Researcher: The target is the signal recognition particle 19 kDa protein from a Thermoplasmatota archaeon: MVRKERKTWIIYPEYFDKSKSRSEGRRVPTELSVSSPKLKEIGAILDSLDIPNRLEKYQHHPASWYEGNGRVFIPKQKGSKQEILKIIAEKLKERKKEQ

The starting binder is an antibody Fv, numbered sequentially along each chain: VH: EVQLQQSGAELVKPGASVKLSCTASGFKVYENAIHWVKQRPEQGLEWIGRIILFLRDTKYDPKFQGKATITADTSSNTAYLQLSSLTSEDTAVYYCARYRDFDYWGQGTTLTVSS VL: DIVLTQSQKFMSTSVGDRVSVTCKASQNVGSRLAWYQQKPGQSPKALIYSASTRWSGVPDRFTGSGSGTDFTLTISNVQSEDLAEYFCQQHYSKPFTFGGGTKLEIK

Structure prediction before any mutation:
Amino acid sequence: MVRKERKTWIIYPEYFDKSKSRSEGRRVPTELSVSSPKLKEIGAILDSLDIPNRLEKYQHHPASWYEGNGRVFIPKQKGSKQEILKIIAEKLKERKKEQ
Amino acid sequence: EVQLQQSGAELVKPGASVKLSCTASGFKVYENAIHWVKQRPEQGLEWIGRIILFLRDTKYDPKFQGKATITADTSSNTAYLQLSSLTSEDTAVYYCARYRDFDYWGQGTTLTVSS
Amino acid sequence: DIVLTQSQKFMSTSVGDRVSVTCKASQNVGSRLAWYQQKPGQSPKALIYSASTRWSGVPDRFTGSGSGTDFTLTISNVQSEDLAEYFCQQHYSKPFTFGGGTKLEIK
């Protein structure tokens, strides 16, 4: 192999945040978005789908954690990334309704 | 309101195949992991495998590779477990369940393999 | 495969008592261990996930504890409706596996 190919996808909580514009990082339609999506919630959804995931927090102080929001790494899946993002979004909405 | 409704009891002969069904209501099978579990009194609970349709991903316990085939159909919102080359060892109650932690279980399907 | 051992296959207790069901994993599973209750003639019902977190609707007399290889389900103030078999289950690695079960009898 000449080059190692990318084998992971990165997912940010901002992808699902109703308060964000697409230029600010939102990647799903507003009607699928939620208020204040949390990294831990995204991790729990991935766990329920048997998708290996690694959560990465960016910072070590509270203000930075709050603003940074972190990210999650998953192995590249067979489906499209956009389809997976929409399914995560729908499950985030389901969890908010149940709370 | 979430429910998994399984097909009825089956009495089948050795060597045959059977296809058990598990129909979901209150959620979409396409977007969820559906698991199958076998239960026998002396052997306890055994995980067979699971399907995640939107990922086109199916996983099995190696012990059930070749014995079990898990499929699902989005239009009927139903998951299936097919068991082939049936023997008396396949006599059991079979459950379907949602999510990895099995937060919702079907009522079970009793399969009896007898001549 | 990760083997889960529930060394007590049968336990007898009385209403109001406190009982502990143990589960030992053959290797470290972190906190990826669940507990299930199965009453006679019924399908299993989830009690605990992530070793110590109760599912919604589960009475707080059910407490999960432990991590790594040694886990305990504790039932305080046992009630007559707690007559059931209790199973641990790991979801740390595939194949997912279950303990052999512990049957709780209420005098």

What does the site look like?

Modeller: The target offers a hydrophobic patch of Leu49, Ile51, Ile84 and Ile87, bordered by acidic Asp47, Asp50, Glu83 and Glu90, basic Lys91, and a loop carrying Gln77, Lys78 and Gly79. All structures and binding changes here are computed, not measured in the lab.

Researcher: Following heavy-chain p.Arg50Lys/p.Leu55Phe/p.Arg56Ser/p.Arg100Gly, how does the binder compare with the starting design?

Modeller: It is predicted to bind far worse. In the starting design, heavy-chain Arg50 forms a salt bridge with target Asp50, Arg100 pairs with target Asp47 and Asp50, and Leu55 lies against target Ile51, Gln77 and Ile84. The variant has no reliable pose. Losing arginines opposite an acidic patch is a plausible cause, but the replacements cannot be separated.

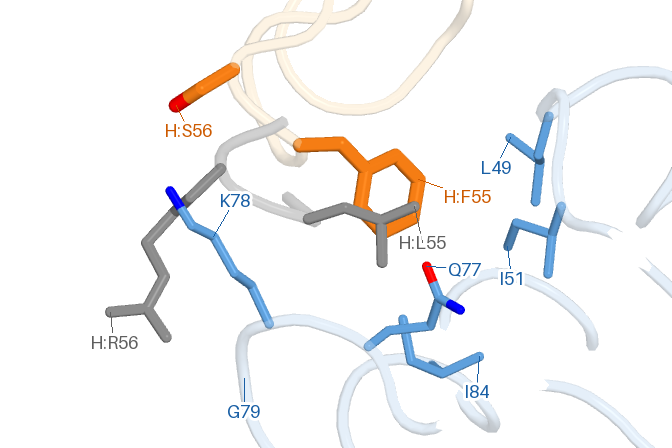
Heavy-chain p.Leu55Phe/p.Arg56Ser near target Ile51, Gln77 and Lys78, with old side chains gray, new ones orange and target residues blue. The close-ups each come from a single predicted structure, whose polar contacts are dashed; the text goes by what most predictions agree on, which may be fewer bonds.

Researcher: Is heavy-chain p.Arg50Pro/p.Phe54Met/p.Leu55Ile/p.Tyr99Asp deleterious to binding?

Modeller: Yes, severely, according to the prediction. Heavy-chain Phe54 normally rests on target Leu49, Ile84 and Ile87, while Tyr99 meets target Ser48 and hydrogen-bonds to target Lys91. Both rings go, along with the charge facing target Asp50, and no dependable complex emerges to show which loss matters most.

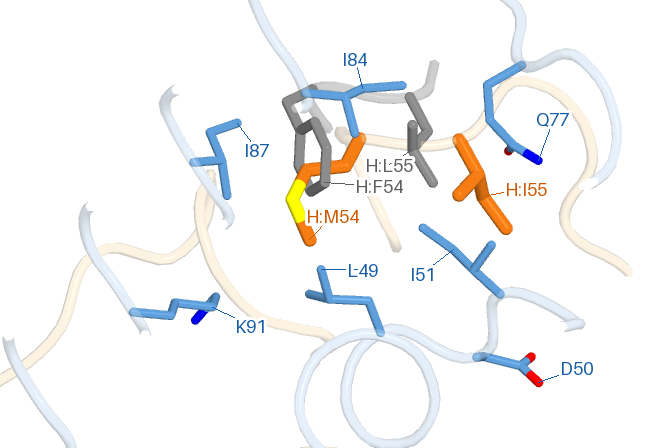
Heavy-chain p.Phe54Met/p.Leu55Ile, laid onto the earlier pose, near target Leu49, Ile51, Ile84 and Ile87.

Researcher: Before I put heavy-chain p.Phe54Tyr/p.Leu55Ile on the order sheet, does it hurt binding?

Modeller: Yes, predicted binding suffers badly. Both CDR-H2 residues sit on the hydrophobic patch. Tyrosine may bring a hydroxyl where it has no partner, and isoleucine branches closer to the backbone than leucine. Either might spoil the fit, though the pose is too uncertain to tell.

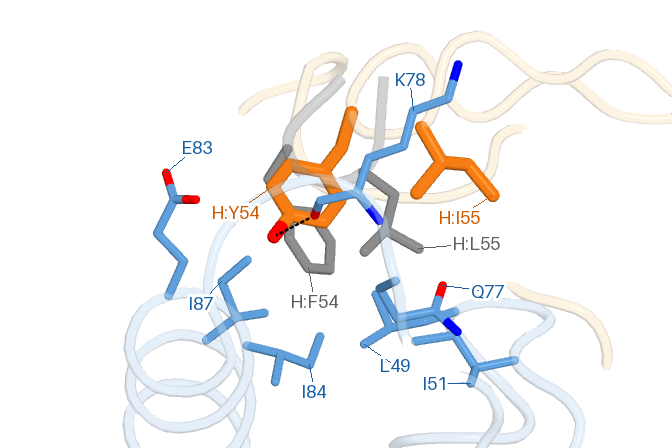
Heavy-chain p.Phe54Tyr/p.Leu55Ile near target Leu49, Ile51, Ile84 and Ile87.

Researcher: Which direction does affinity move with heavy-chain p.Tyr30Gly/p.Arg50Lys/p.Ile52Thr/p.Tyr99Glu?

Modeller: Sharply downward, as modelled. Heavy-chain Lys50 keeps the salt bridge to target Asp50, and Glu99 forms one with target Lys91. But Gly30 loses the tyrosine's packing and hydrogen bond with target Glu83, Thr52 only grazes target Leu49, and Arg100 lets go of target Asp47. The new charge pairing apparently cannot compensate.

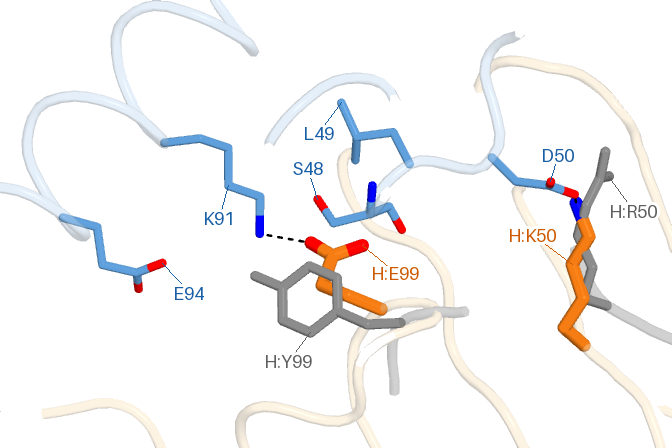
Heavy-chain p.Tyr99Glu/p.Arg50Lys near target Ser48, Asp50 and Lys91.

Researcher: Does heavy-chain p.Ile52Val with light-chain p.Lys94His impair binding?

Modeller: No, it improves predicted binding and becomes the best design so far. Heavy-chain Val52 touches target Leu49 less than isoleucine does, light-chain His94 exchanges a salt bridge with target Asp50 for a hydrogen bond, and heavy-chain Arg100 settles against target Ser48. With arginines already around that aspartate, a neutral partner may suffice, but the contacts do not clearly explain the gain.

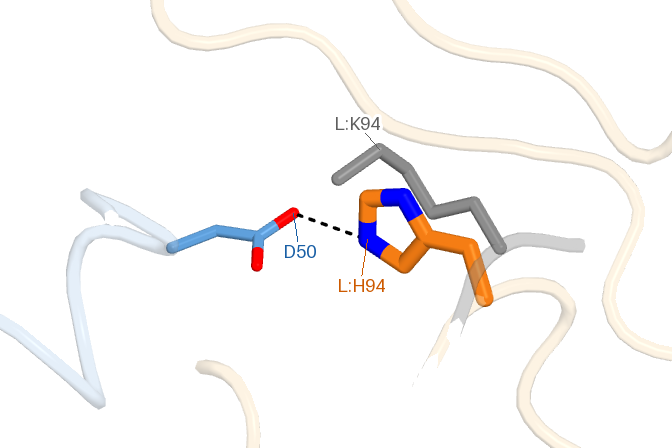
Light-chain p.Lys94His beside target Asp50.

Researcher: Does heavy-chain p.Tyr30Asp/p.Val52Thr make the binder less effective?

Modeller: Yes, it is expected to bind less well. Heavy-chain Thr52, like valine, just brushes target Leu49. Asp30 loses the tyrosine's hold on target Glu83, and neighbouring heavy-chain Glu31 comes off target Ile87. A short acidic side chain seems a poor match for a glutamate, although the threonine may contribute too.

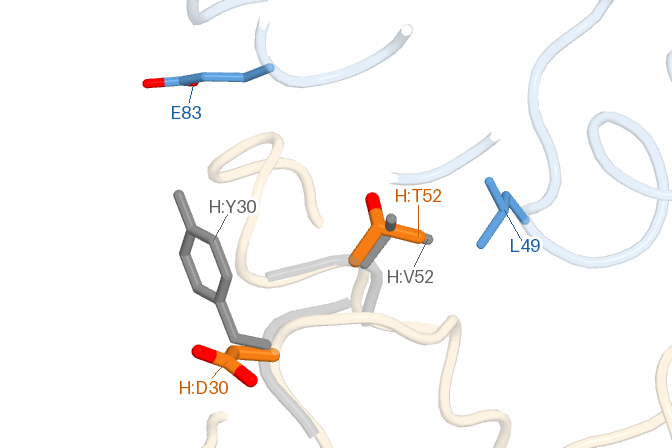
Heavy-chain p.Tyr30Asp/p.Val52Thr near target Glu83 and Leu49.

Researcher: Following heavy-chain p.Arg50Tyr/p.Arg56Glu, how does binding compare with the best design so far?

Modeller: It is far worse in the prediction. Tyrosine cannot reproduce the salt bridge from heavy-chain Arg50 to target Asp50, and glutamate reverses the charge of Arg56, which lightly touches target Lys78. The variant cannot be placed with confidence, so blaming the lost bridge remains an inference.

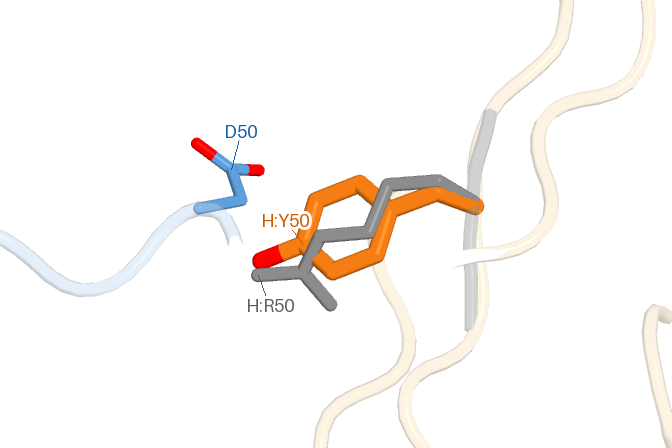
Heavy-chain p.Arg50Tyr, laid onto the earlier pose, beside target Asp50.

Researcher: Is heavy-chain p.Glu31Lys with light-chain p.His91Asn deleterious?

Modeller: No, it is predicted to be advantageous, and both replacements carry forward. Heavy-chain Glu31 puts a negative charge near target Glu90. Lysine turns that into a salt bridge, still lies against target Ile87, and adds a backbone hydrogen bond to target Lys91. Light-chain position 91 has no lasting target contact either way, so the charge reversal is the likelier cause, though it is not tested alone.

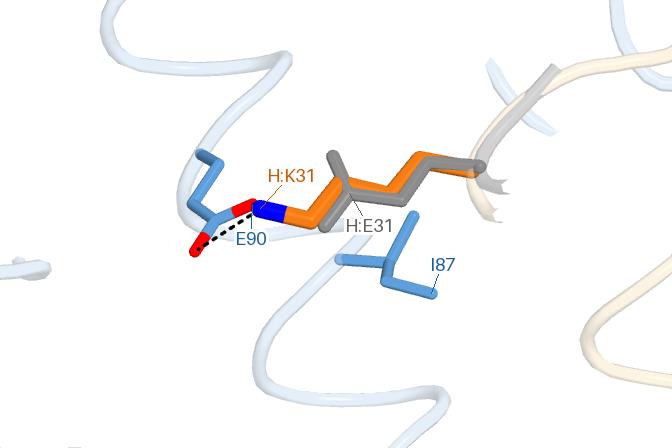
Heavy-chain p.Glu31Lys near target Ile87 and Glu90.

Researcher: Before I order heavy-chain p.Ala33Pro/p.Leu55Asp/p.Tyr99Asn with light-chain p.Arg32Trp, does it hurt binding?

Modeller: No, it helps in the model, and this is now the best design so far. Heavy-chain Asp55 gives up leucine's contacts with target Ile51 and Ile84 and hydrogen-bonds to the backbone of target Lys78 and Gly79. Heavy-chain Phe54 now reaches target Ile51, and Asp57 pairs with target Lys78. Heavy-chain Pro33 stays on target Leu49, as alanine does, while Asn99 only skims target Ser48. Light-chain Trp32 lies against target Asp47 in place of a salt bridge. No single replacement can take the credit.

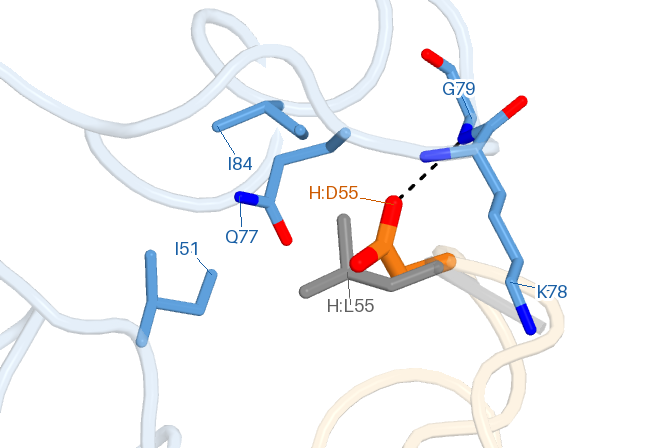
Heavy-chain p.Leu55Asp near target Ile51, Gln77, Lys78, Gly79 and Ile84.

Researcher: Which way does affinity move with heavy-chain p.Arg56Ser/p.Asp57Leu?

Modeller: Computed affinity drops steeply. Heavy-chain Arg56 loses its hydrogen bond to the backbone of target Lys78, and Leu57 cannot keep the salt bridge to that lysine. Heavy-chain Phe54 also leaves target Leu49, and Asp55 loses its hold on target Gln77 and Gly79, suggesting that the whole CDR-H2 tip loosens.

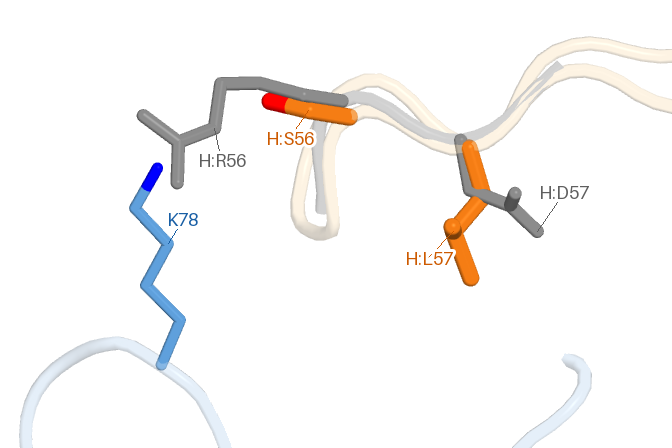
Heavy-chain p.Arg56Ser/p.Asp57Leu beside target Lys78, with the old binder laid onto the new pose.

Researcher: Does heavy-chain p.Pro33Leu/p.Arg56Ser impair binding?

Modeller: Yes, predicted binding is impaired. Heavy-chain Leu33 still meets target Leu49, but Ser56 loses contact with the target and the pose shifts. Despite finding new partners, heavy-chain Tyr30 loses its hydrogen bond to target Glu83, and Lys31 its salt bridge to target Glu90. Extra bulk at position 33 or the missing arginine could drive the shift.

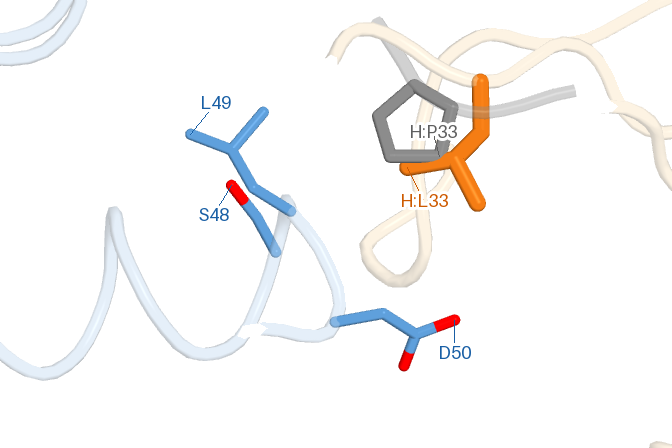
Heavy-chain p.Pro33Leu near target Ser48, Leu49 and Asp50.

Researcher: Does heavy-chain p.Arg50Trp/p.Asp55Tyr render the binder less effective?

Modeller: Yes, much less effective by prediction. Heavy-chain Trp50 lies against target Asp50 without balancing its charge. Tyr55 covers target Ile51, Gln77 and Ile84 and hydrogen-bonds to the backbone of target Pro75, but the aspartate's bonds to the loop go, as does the pairing of heavy-chain Asp57 with target Lys78. The added aromatic surface does not seem to repay the polar losses.

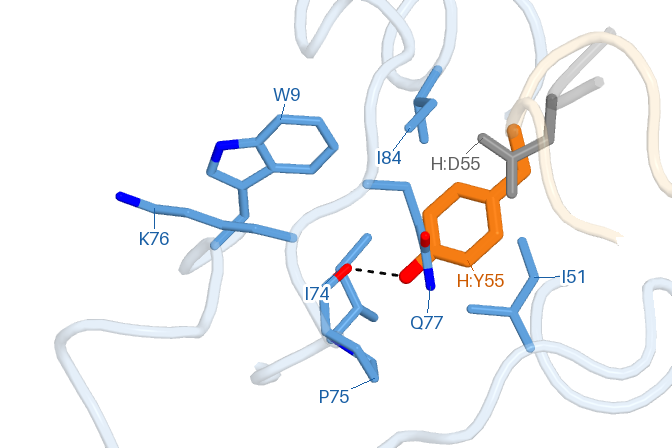
Heavy-chain p.Asp55Tyr near target Ile51, Pro75, Gln77 and Ile84.

Researcher: Following heavy-chain p.Tyr30Ser/p.Asp57Pro, how does the binder compare?

Modeller: It is expected to bind far worse. Serine is probably too short to copy heavy-chain Tyr30, which spans target Glu83 and Ile87. Proline removes the charge facing target Lys78 and may distort CDR-H2. No trustworthy pose is available to check either idea.

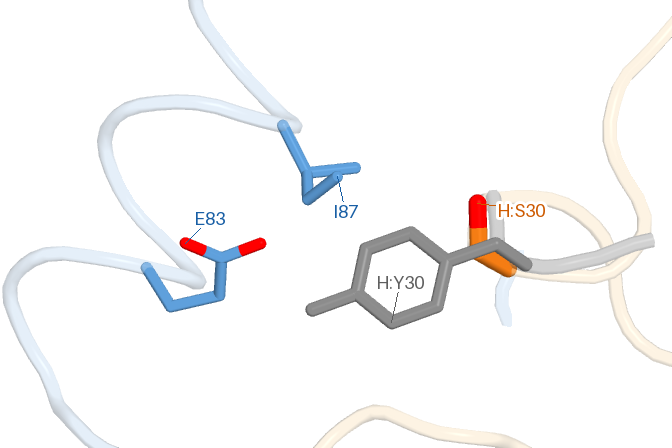
Heavy-chain p.Tyr30Ser, laid onto the earlier pose, near target Glu83 and Ile87.

Researcher: Is heavy-chain p.Pro33Phe with light-chain p.Trp32Phe deleterious?

Modeller: Yes, strongly so in the model, with no convincing pose. Heavy-chain Pro33 sits against target Leu49, where a phenyl ring may not fit. The light-chain replacement also shrinks the ring that covers target Asp47.

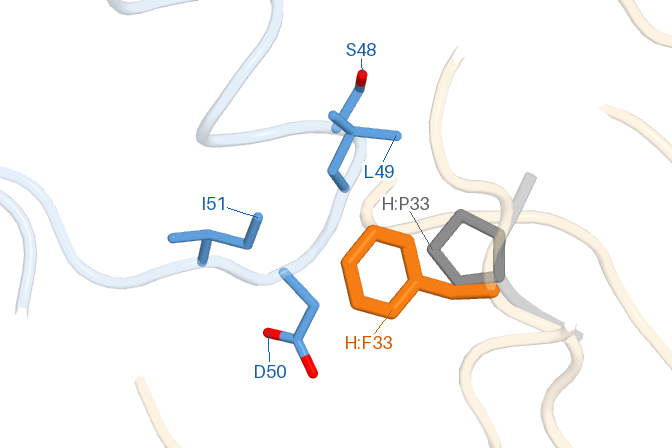
Heavy-chain p.Pro33Phe, laid onto the earlier pose, near target Leu49 and Asp50.

Researcher: Before heavy-chain p.Asp57Glu/p.Asn99Tyr goes on the order sheet, does it hurt?

Modeller: Yes, predicted binding suffers greatly. Heavy-chain Glu57 keeps the charge that pairs with target Lys78, and Tyr99 restores a residue that contacts target Ser48 and Lys91 in earlier designs. The longer acid or the returning ring may not suit the remodelled interface, but the placement is unreliable and the old contacts do not explain the loss.

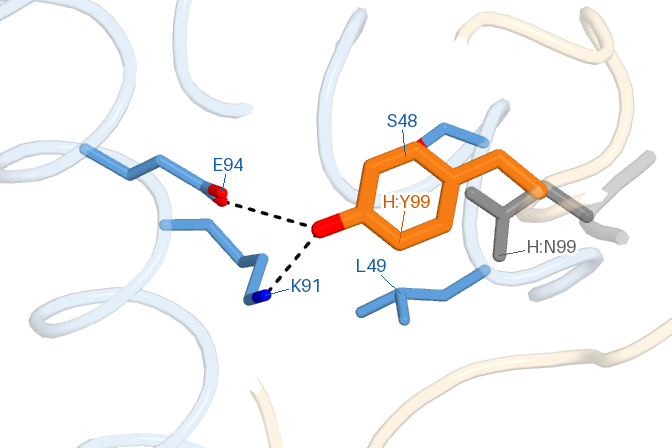
Heavy-chain p.Asn99Tyr near target Ser48, Leu49 and Lys91.

Researcher: Which direction does affinity take with heavy-chain p.Lys31Phe/p.Arg100His?

Modeller: Far downward, as computed. Heavy-chain Lys31 pairs with target Glu90, while Arg100 lies along target Asp47 and Ser48 and pairs with target Asp50. Phenylalanine is uncharged, and histidine is shorter and mostly neutral, so both acidic edges probably lose a partner. The pose is too doubtful to say more.

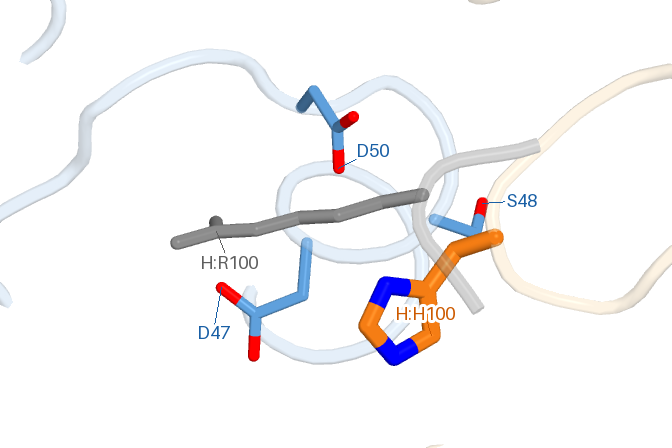
Heavy-chain p.Arg100His near target Asp47, Ser48 and Asp50.

Researcher: Does heavy-chain p.Tyr30His/p.Val52Arg/p.Asp55His/p.Arg56Ser impair binding?

Modeller: Yes, modelled binding is weaker. Heavy-chain Arg52 gains hydrogen bonds to target Gln77 and the backbone of target Leu49 and Asp50. However, His30 hardly reaches target Glu83, His55 trades the loop hydrogen bonds for packing, and Ser56 leaves the target. The losses appear to outweigh the arginine's new contacts.

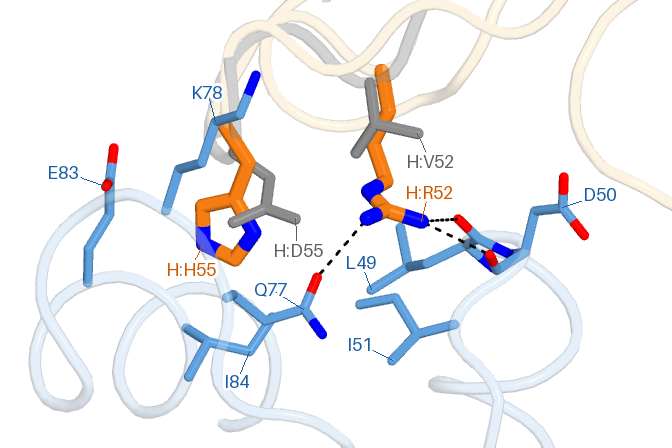
Heavy-chain p.Asp55His/p.Val52Arg near target Leu49, Asp50, Ile51, Gln77 and Lys78.

Researcher: Does heavy-chain p.Val52Ile/p.Asp55Leu leave the binder less effective?

Modeller: No, it is predicted to be about equally effective, so the best design so far stands. Heavy-chain Ile52 meets target Asp50, and Leu55 returns to target Ile51, Gln77 and Ile84. Aspartate's loop hydrogen bonds and the salt bridge from heavy-chain Asp57 to target Lys78 disappear, so hydrophobic packing can apparently stand in for that polar network.

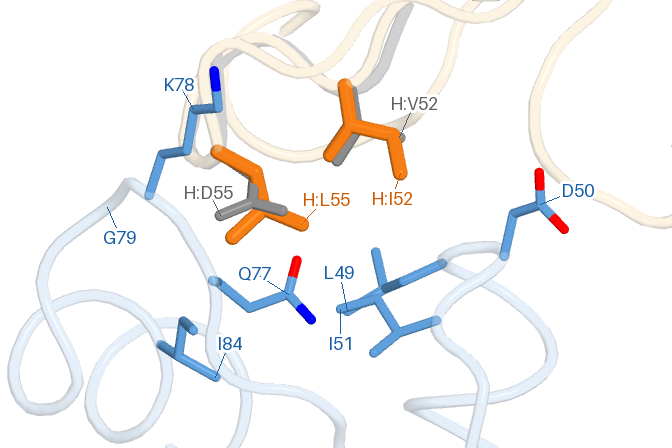
Heavy-chain p.Asp55Leu/p.Val52Ile near target Asp50, Ile51, Gln77 and Ile84.

Researcher: Which design is best overall?

Modeller: It carries heavy-chain p.Glu31Lys/p.Ala33Pro/p.Ile52Val/p.Leu55Asp/p.Tyr99Asn and light-chain p.Arg32Trp/p.His91Asn/p.Lys94His. It is predicted to bind far better than the starting design, with a confidently modelled interface, and its sequence is: VH: EVQLQQSGAELVKPGASVKLSCTASGFKVYKNPIHWVKQRPEQGLEWIGRIVLFDRDTKYDPKFQGKATITADTSSNTAYLQLSSLTSEDTAVYYCARNRDFDYWGQGTTLTVSS VL: DIVLTQSQKFMSTSVGDRVSVTCKASQNVGSWLAWYQQKPGQSPKALIYSASTRWSGVPDRFTGSGSGTDFTLTISNVQSEDLAEYFCQQNYSHPFTFGGGTKLEIK

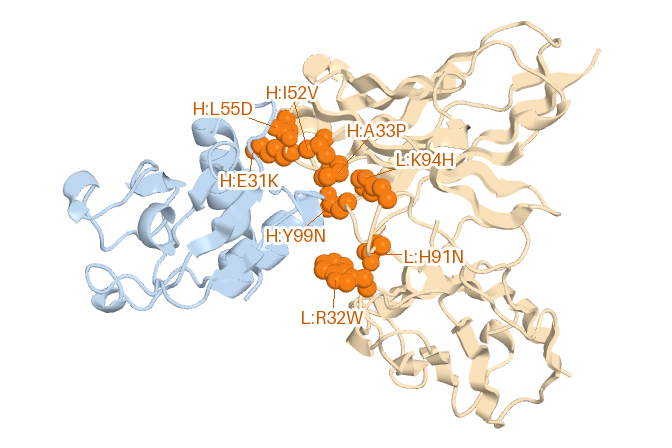
The final complex, with the target pale blue, the binder pale orange and side chains that differ from the start as orange spheres.

Researcher: What does this target want from a binder?

Modeller: The predictions favor a hydrophobic centre ringed by matched polar partners. On the heavy chain, that means Phe54 on the hydrophobic patch, a compact residue at 33 against target Leu49, and Tyr30 across target Glu83 and Ile87. The acidic edges suit heavy-chain Arg50 and Arg100 at target Asp50, and Lys31 at target Glu90. On the light chain, Trp32 and His94 meet target Asp47 and Asp50 without needing a charge.

Beside the target's Lys78 loop, the predictions favor keeping heavy-chain Arg56 and Asp57, while position 55 accepts either aspartate for backbone hydrogen bonds or leucine for packing. They disfavor removing those heavy-chain arginines, replacing Tyr30 or Phe54, enlarging position 33, and putting an aromatic ring at 55. Since every variant combines replacements, these preferences are inferred from patterns, not from isolated changes.